# Substitutions in a nanobody against a clostridial DUF2922 protein

The target was a DUF2922 domain-containing protein from Clostridia: MEYSLSMTFVTETGDKVSMTVSGVKSDITKSEVSALMDTIIAKDVFLSKNGSLTAKYTAQLTQREVTKFDLQ

The starting nanobody, numbered sequentially along its chain: QVQLVESGGALVQPGGSLRLSCAASGFTFSISYMRWYRQAPGKEREWVAGISPGGDVTSYEDSVKGRFTISRDDARNTVYLQMNSLKPEDTAVYYCAAIVQSPTNPYLATQYWGQGTQVTVSS

Structure prediction before any mutation:
């Protein structure tokens, strides 16, 4: 079972940019997500046409579960 | 009007320490991300460190990790950069920057810049 965290930020130009991290723990908390997003914003990740990240917009945790059927 | 005024830049010997200050006014400091950048002669301006509102999260460029510490004092509207174990390659003009949110839309923000303070690390 795999969990992915999708995080969406706002840039200086008002555009939204998303980042996804795979393999996050299933019990990641709102506080942990917020701190990760703050770390990313505090770091100036160069976005050539959109400027710096300036705000947190939203985040979502997605669970993927695969059920395989052996049809032999 | 947004103002950012850096101070504390000086000439120091390698291995020395400096503390930079950036006094802020004209915006709500407590909700703003603050950053330090630097620009060495003939180079592009580069990000050095950043700090979240409230100060809970700090981030650093790899070459300064363990030597530089960003902090903030929201009561004094001031962000600091403590620089230890200084090296000649740290010589640059250091700039404070603030991400200032629109008063009517928290998802609209502008990064403002200070005038810079010169740090020179030389024998």
């Amino acid at each position: 079972m795999e969990y992915s965290l999708s995080m969406t930020f706002v840039t200086e130009t008002g555009d939204k940019v998303s980042m996804t991290v795979s393999g996050v723990k299933s019990d990641i908390t709102k506080s942990e997500v917020s701190a990760l997003m703050d770390t990313i914003i505090a770091k100036d990740v160069f976005l050539s046409k959109n400027g710096s990240l300036t705000a947190k917009y939203t985040a979502q945790l997605t669970q993927r579960e695969v059920t395989k059927f052996d049809l032999q | 009007q947004v103002q950012l005024v850096e101070s504390g830049g000086a000439l120091v010997q390698p291995g020395g320490s400096l503390r930079l200050s950036c006094a802020a006014s004209g915006f709500t400091f407590s909700i703003s991300y603050m950053r330090w950048y630097r620009q060495a002669p003939g180079k592009e301006r580069e990000w050095v460190a950043g700090i979240s509102p409230g100060g809970d999260v700090t981030s650093y460029e790899d070459s300064v990790k363990g030597r530089f510490t960003i902090s903030r004092d929201d009561a004094r509207n001031t962000v600091y950069l403590q620089m230890n174990s200084l090296k000649p390659e740290d010589t640059a003009v250091y700039y404070c920057a603030a991400i200032v949110q629109s008063p009517t839309n928290p998802y609209l923000a502008t990064q403002y810049w200070g005038q810079g303070t010169q740090v020179t690390v030389s024998s």

All structures and outcomes here were computed predictions, and none was confirmed by experiment.

1. With Ser59Val+Leu108Arg, the modelled complex seemed more tightly bound. In the nanobody's CDR2, Ser59 had rested against target Lys43 alone, whereas valine also reached Thr39 and Ala42, plausibly giving that helix end a better nonpolar partner. In CDR3, residue 108 only grazed target Gly14 before and after. Both substitutions entered the working design.

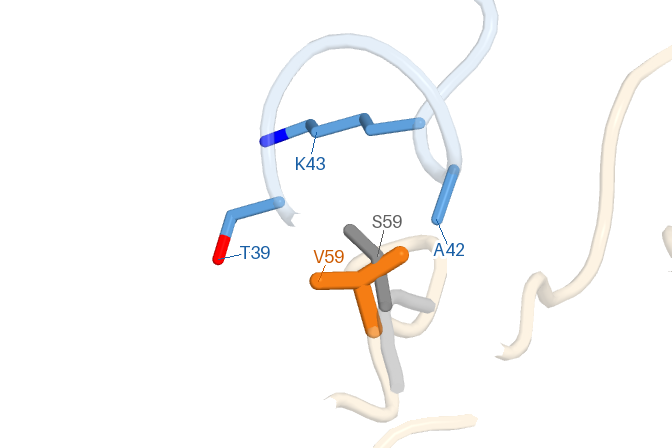
Ser59Val beside target Thr39, Ala42 and Lys43, with the old side chain gray, the new one orange and target residues blue. Dashes in these pictures mark polar contacts in a single prediction; a bond that most other predictions lack is treated as absent in the text.

2. Introducing Arg35Leu+Val57Asp gave a steep decline in predicted binding. CDR1 Arg35 had hydrogen-bonded to target Ser52 and the backbone of Ile41 and Leu53, which a leucine side chain cannot do. Aspartate brought a negative charge to where Val57 had touched target Asp38. Either could explain why the mutant could not be placed reliably.

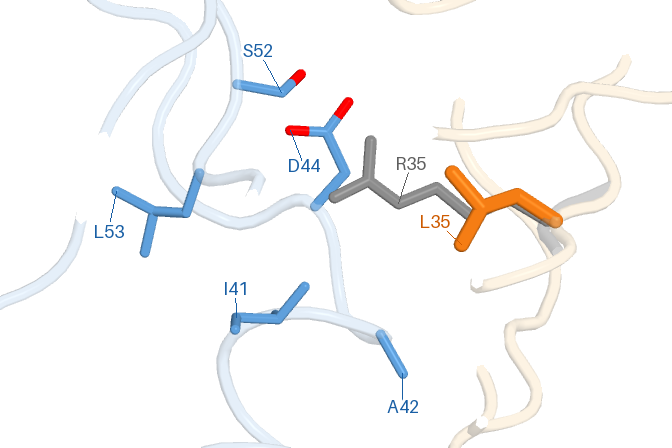
Arg35Leu laid onto the earlier design's pose, near target Ile41, Asp44, Ser52 and Leu53.

3. The Tyr33Glu+Tyr107Ile change seemed to hurt predicted binding badly. CDR1 Tyr33 had hydrogen-bonded to target Asp38 and leaned on Ile41 and Ala42, while CDR3 Tyr107 lay against target Val10 and Tyr57. No dependable binding mode emerged, perhaps because two rings were lost and glutamate would face another acid.

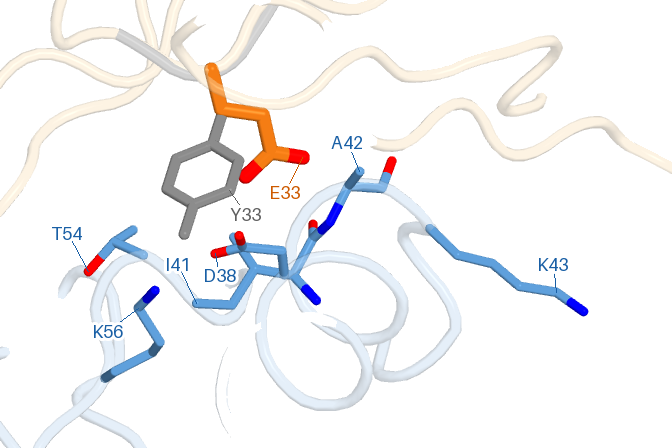
Tyr33Glu laid onto the earlier design's pose, near target Asp38, Ile41 and Ala42.

4. With Ile51Leu, the complex seemed about as tightly bound in the prediction. Both isomers merely brushed target Ala42 from CDR2, so there was apparently little to gain or lose. The working design kept isoleucine.

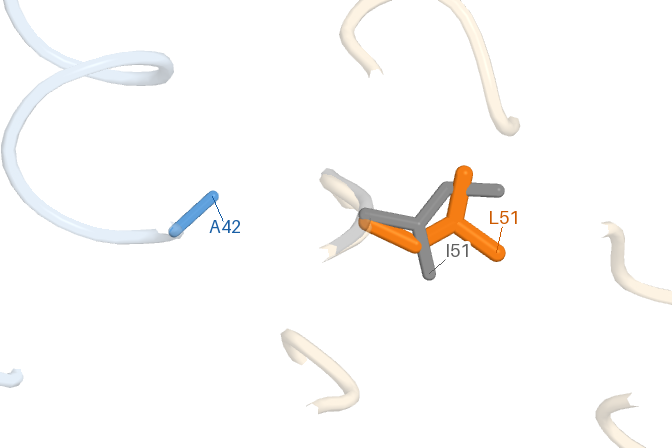
Ile51Leu beside target Ala42.

5. Introducing Val57Ile+Arg108Leu gave no real shift in predicted binding. Isoleucine covered the same target residues as valine, Ala35, Asp38 and Thr39, although the nanobody's Val59 lost its contact with Thr39. Residue 108 still only skimmed target Gly14, suggesting that arginine contributed little at this stage. Neither substitution was kept.

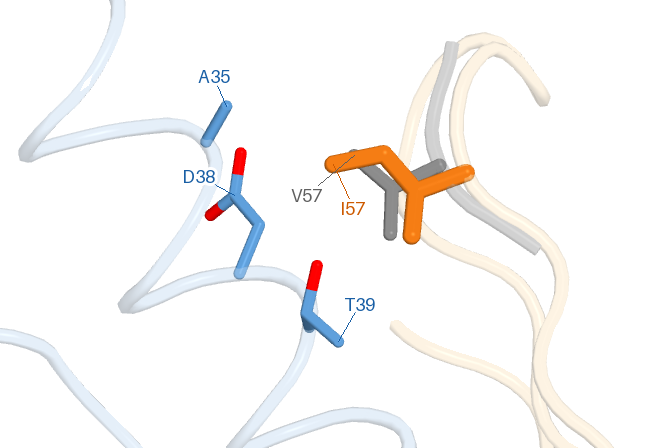
Val57Ile with target Ala35, Asp38 and Thr39.

6. The Val57Ala+Gln111Leu change seemed to help in the model. Alanine gave up target Ala35 and Asp38, retaining only Thr39. In CDR3, a backbone hydrogen bond from Gln111 to target Glu12 gave way to leucine packing against that residue. Covering the glutamate's methylene groups may have been favorable, but the two effects could not be separated. Both substitutions joined the working design.

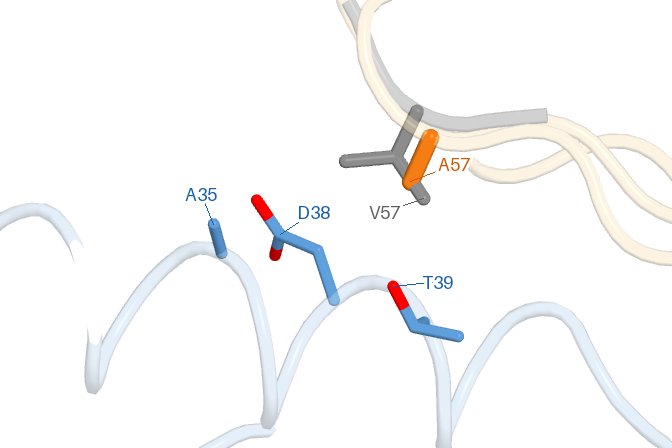
Val57Ala with target Ala35, Asp38 and Thr39.

7. With Gly50Asn+Ser52Asp, the predicted complex seemed far more loosely bound. In CDR2, Gly50 had just reached target Ala42, and the nanobody's Ser52 had sat against target Asp38. The mutant's placement was uncertain, but asparagine may have lacked room, and aspartate would be expected to repel Asp38.

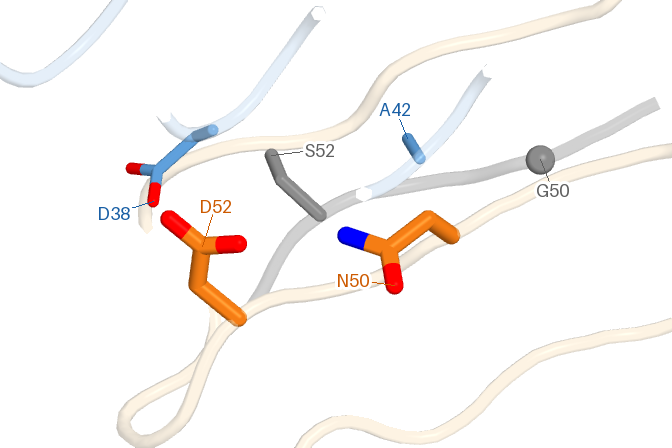
Gly50Asn+Ser52Asp near target Asp38 and Ala42.

8. Introducing Thr110Tyr gave an improvement in predicted binding. Neither residue made lasting contact with the target, but elsewhere in CDR3, Arg108 gained a hydrogen bond to the backbone of target Glu12 and settled against Gly14. The tyrosine probably acted indirectly, by influencing the loop's shape. It was carried forward.

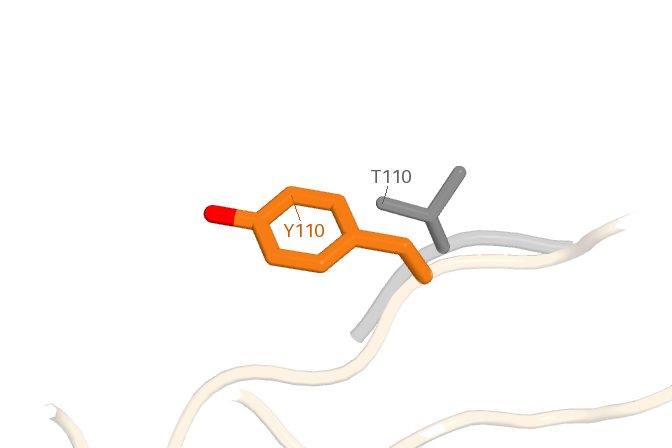
Thr110Tyr, with no target residue close enough to be drawn.

9. The Tyr107Val+Arg108Lys change seemed to do serious harm to modelled binding. Tyr107 had packed against target Tyr57, whereas valine scarcely reached it or Val10. Lysine preserved the positive charge but held neither of arginine's contacts, hinting that charge alone was insufficient. Renewed contact between the nanobody's Val59 and target Thr39 did not compensate.

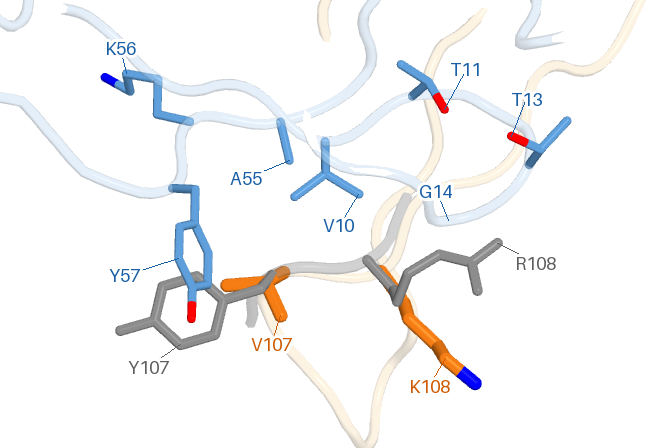
Tyr107Val+Arg108Lys near target Val10, Gly14 and Tyr57.

10. With Ser52His+Leu111Tyr, the computed complex seemed much more loosely bound. The nanobody's Ser52 had contacted target Asp38, and its Leu111 target Glu12. Both were replaced by bulkier rings, so crowding was a possible cause, though there was no trustworthy pose in which to check it.

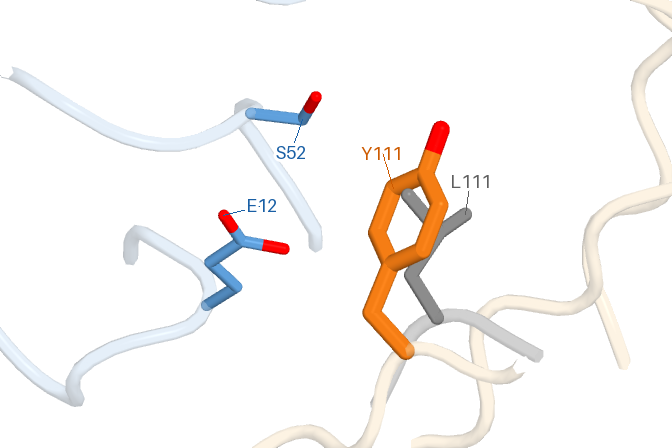
Leu111Tyr near target Glu12 and Ser52.

11. Introducing Gln101Arg+Arg108Leu brought a sharp fall in predicted binding. Leucine lost arginine's hydrogen bond to the backbone of target Glu12 and only brushed Val10 and Gly14. CDR3 residue 101 had no persistent target contact in either form, so the contacts did not reveal its share of the damage.

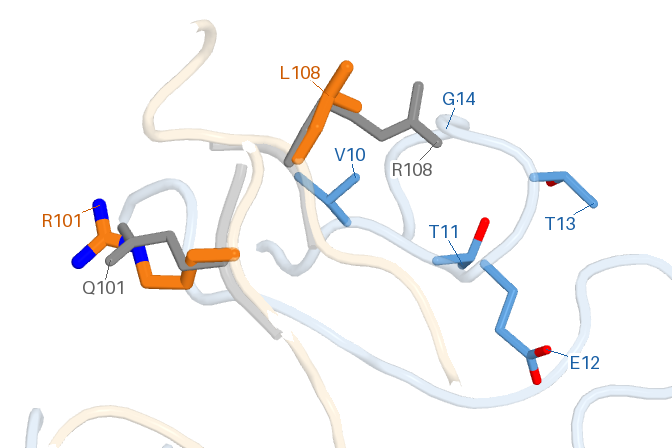
Gln101Arg+Arg108Leu with target residues Val10 through Gly14.

12. The Val59Ile+Leu111Lys change seemed to hurt greatly in the prediction. Isoleucine kept valine's contacts with target Ala42 and Lys43. Lysine still lay against target Glu12, even adding a salt bridge to it and a hydrogen bond to target Ser52. These contacts did not explain the loss, although stripping water from lysine or accommodating the larger isoleucine might have been costly.

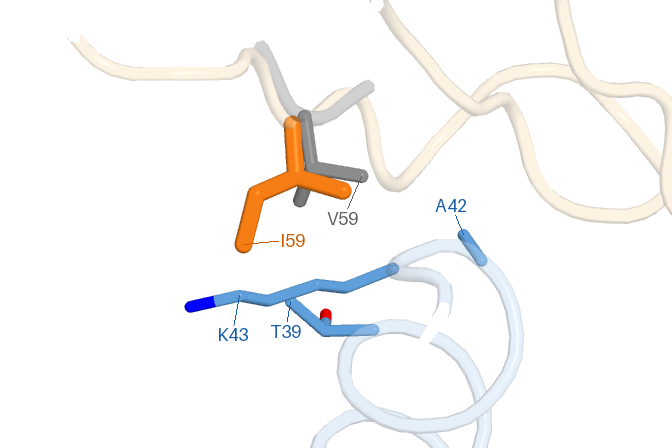
Val59Ile beside target Thr39, Ala42 and Lys43.

13. With Gly50Lys+Tyr107Trp, the modelled complex seemed far less tightly bound. A long, charged side chain replaced the glycine near target Ala42, and a larger ring replaced the tyrosine against target Tyr57. No convincing arrangement was found. Both mutants that enlarged Gly50 had now fared badly, consistent with limited space, but each carried a second substitution.

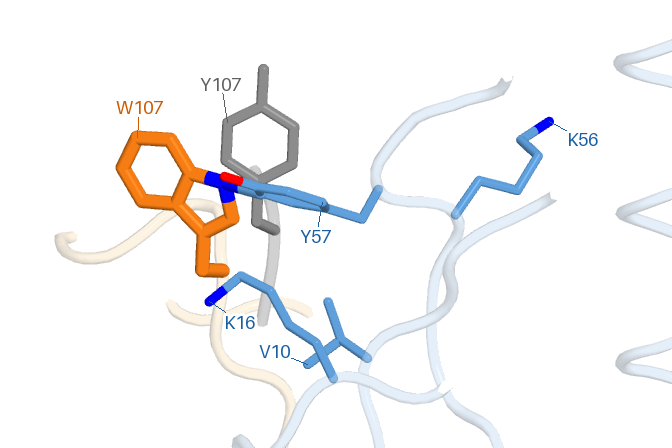
Tyr107Trp near target Val10, Lys16, Lys56 and Tyr57.

14. Introducing Arg108Leu alone gave a decline in predicted binding. The hydrogen bond to the backbone of target Glu12 disappeared again, leaving glancing contacts with Val10 and Gly14. Arginine thus appeared to matter once Tyr110 was present, in contrast to mutant 5. The loss was smaller than in mutant 11, implying that Gln101Arg had added its own penalty there.

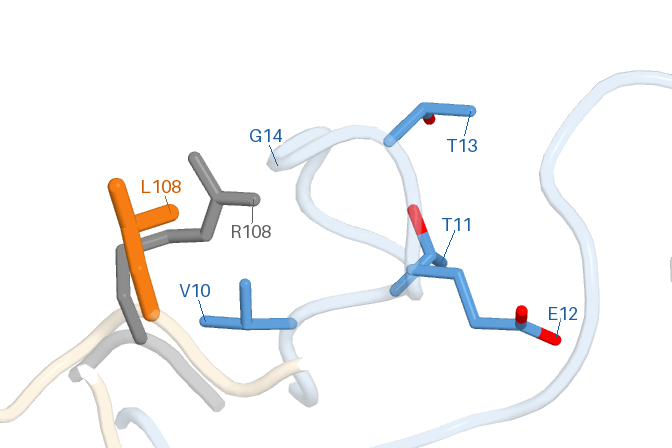
Arg108Leu with target residues Val10 through Gly14.

15. The Leu111Ser change seemed to hurt computed binding. Serine exchanged leucine's packing against target Glu12 for a hydrogen bond to it. Water competes for such bonds, and this single substitution suggested that nonpolar coverage was worth more here.

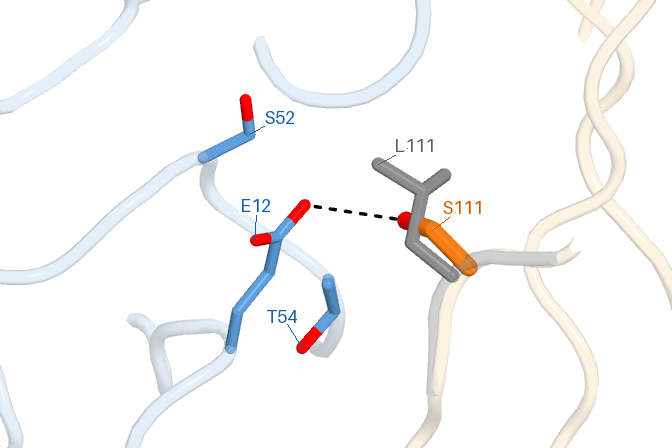
Leu111Ser near target Glu12, Ser52 and Thr54.

16. With Arg108Ile, the predicted complex seemed far more loosely bound. Arginine's contacts with target Glu12 and Gly14 vanished, and nothing stable replaced them. Isoleucine fared worse than leucine had, possibly because branching close to the backbone suited this loop poorly.

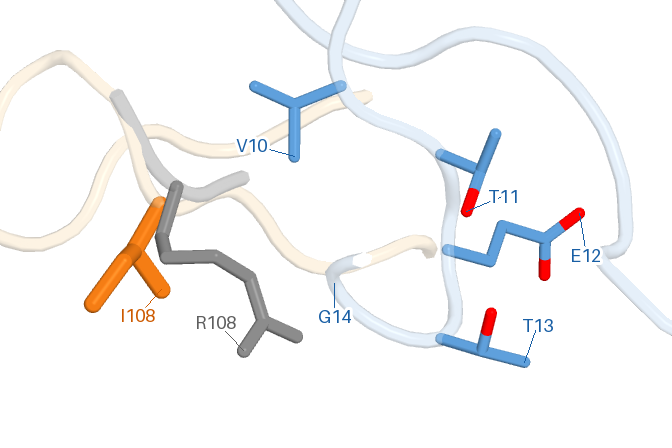
Arg108Ile with target residues Val10 through Gly14.

17. Introducing Ala57His+Val59Gln gave a large drop in predicted binding. Histidine touched target Ala35 and Asp38 instead of Thr39, while glutamine reached target Thr39 and Lys43 but left Ala42. Larger, more polar side chains may have fitted this helix face less snugly, though neither was tested alone.

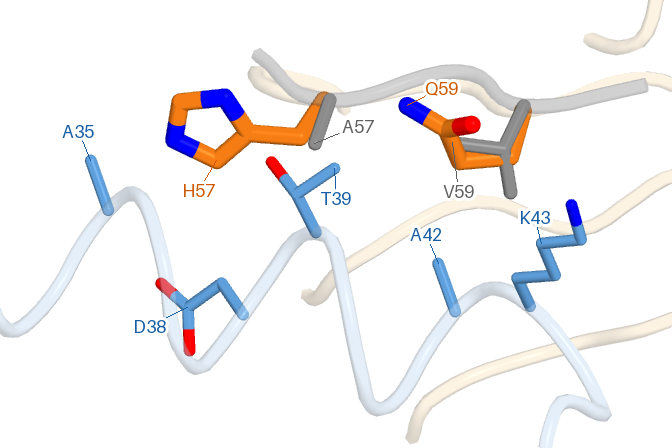
Ala57His+Val59Gln with target Ala35, Asp38, Thr39, Ala42 and Lys43.

The best design was mutant 8, which carried Val57Ala+Ser59Val+Leu108Arg+Thr110Tyr+Gln111Leu. It was predicted to bind far better than the starting nanobody, through a confidently modelled interface.

Its sequence: QVQLVESGGALVQPGGSLRLSCAASGFTFSISYMRWYRQAPGKEREWVAGISPGGDATVYEDSVKGRFTISRDDARNTVYLQMNSLKPEDTAVYYCAAIVQSPTNPYRAYLYWGQGTQVTVSS

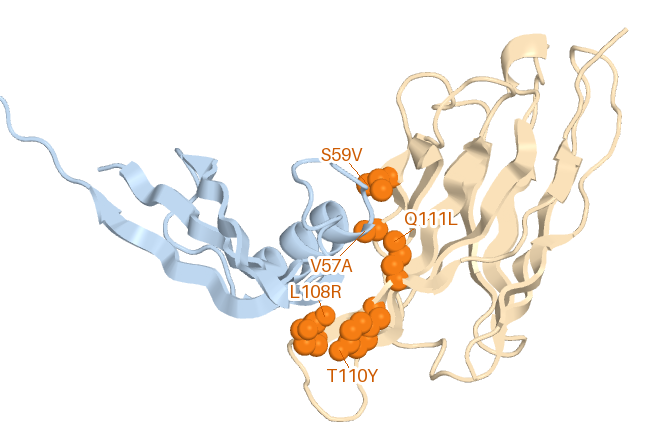
The whole final complex, with the target pale blue, the nanobody pale orange and side chains that differ from the start as orange spheres.

The predictions favored keeping the nanobody's original hydrogen-bonding core. Tyr33 bonded to target Asp38, and Arg35 to target Ser52 and the backbone of Ile41, Lys43 and Leu53. From the framework, Tyr37 bonded to target Asp44 and Trp47 to the backbone of target Ala42, while CDR3 Ile99 and Ala109 covered target Thr54. Those four nanobody residues were never varied.

Around that core, the models preferred compact CDR2 residues along the target helix: Gly50, Ser52, Ala57 and Val59. In CDR3 they favored Tyr107 against target Tyr57, arginine at 108 to reach the backbone of target Glu12, tyrosine at 110 as its apparent support, and nonpolar leucine at 111 against the same glutamate. Single substitutions backed the choices at 108, 110 and 111, whereas the others rested on paired changes.

The predictions argued against acidic side chains near target Asp38, bulky polar ones in CDR2, and removing the interface's arginines or tyrosines. Nor did they reward replacing the nanobody's Leu111 with a polar partner for target Glu12, even when the new bond formed.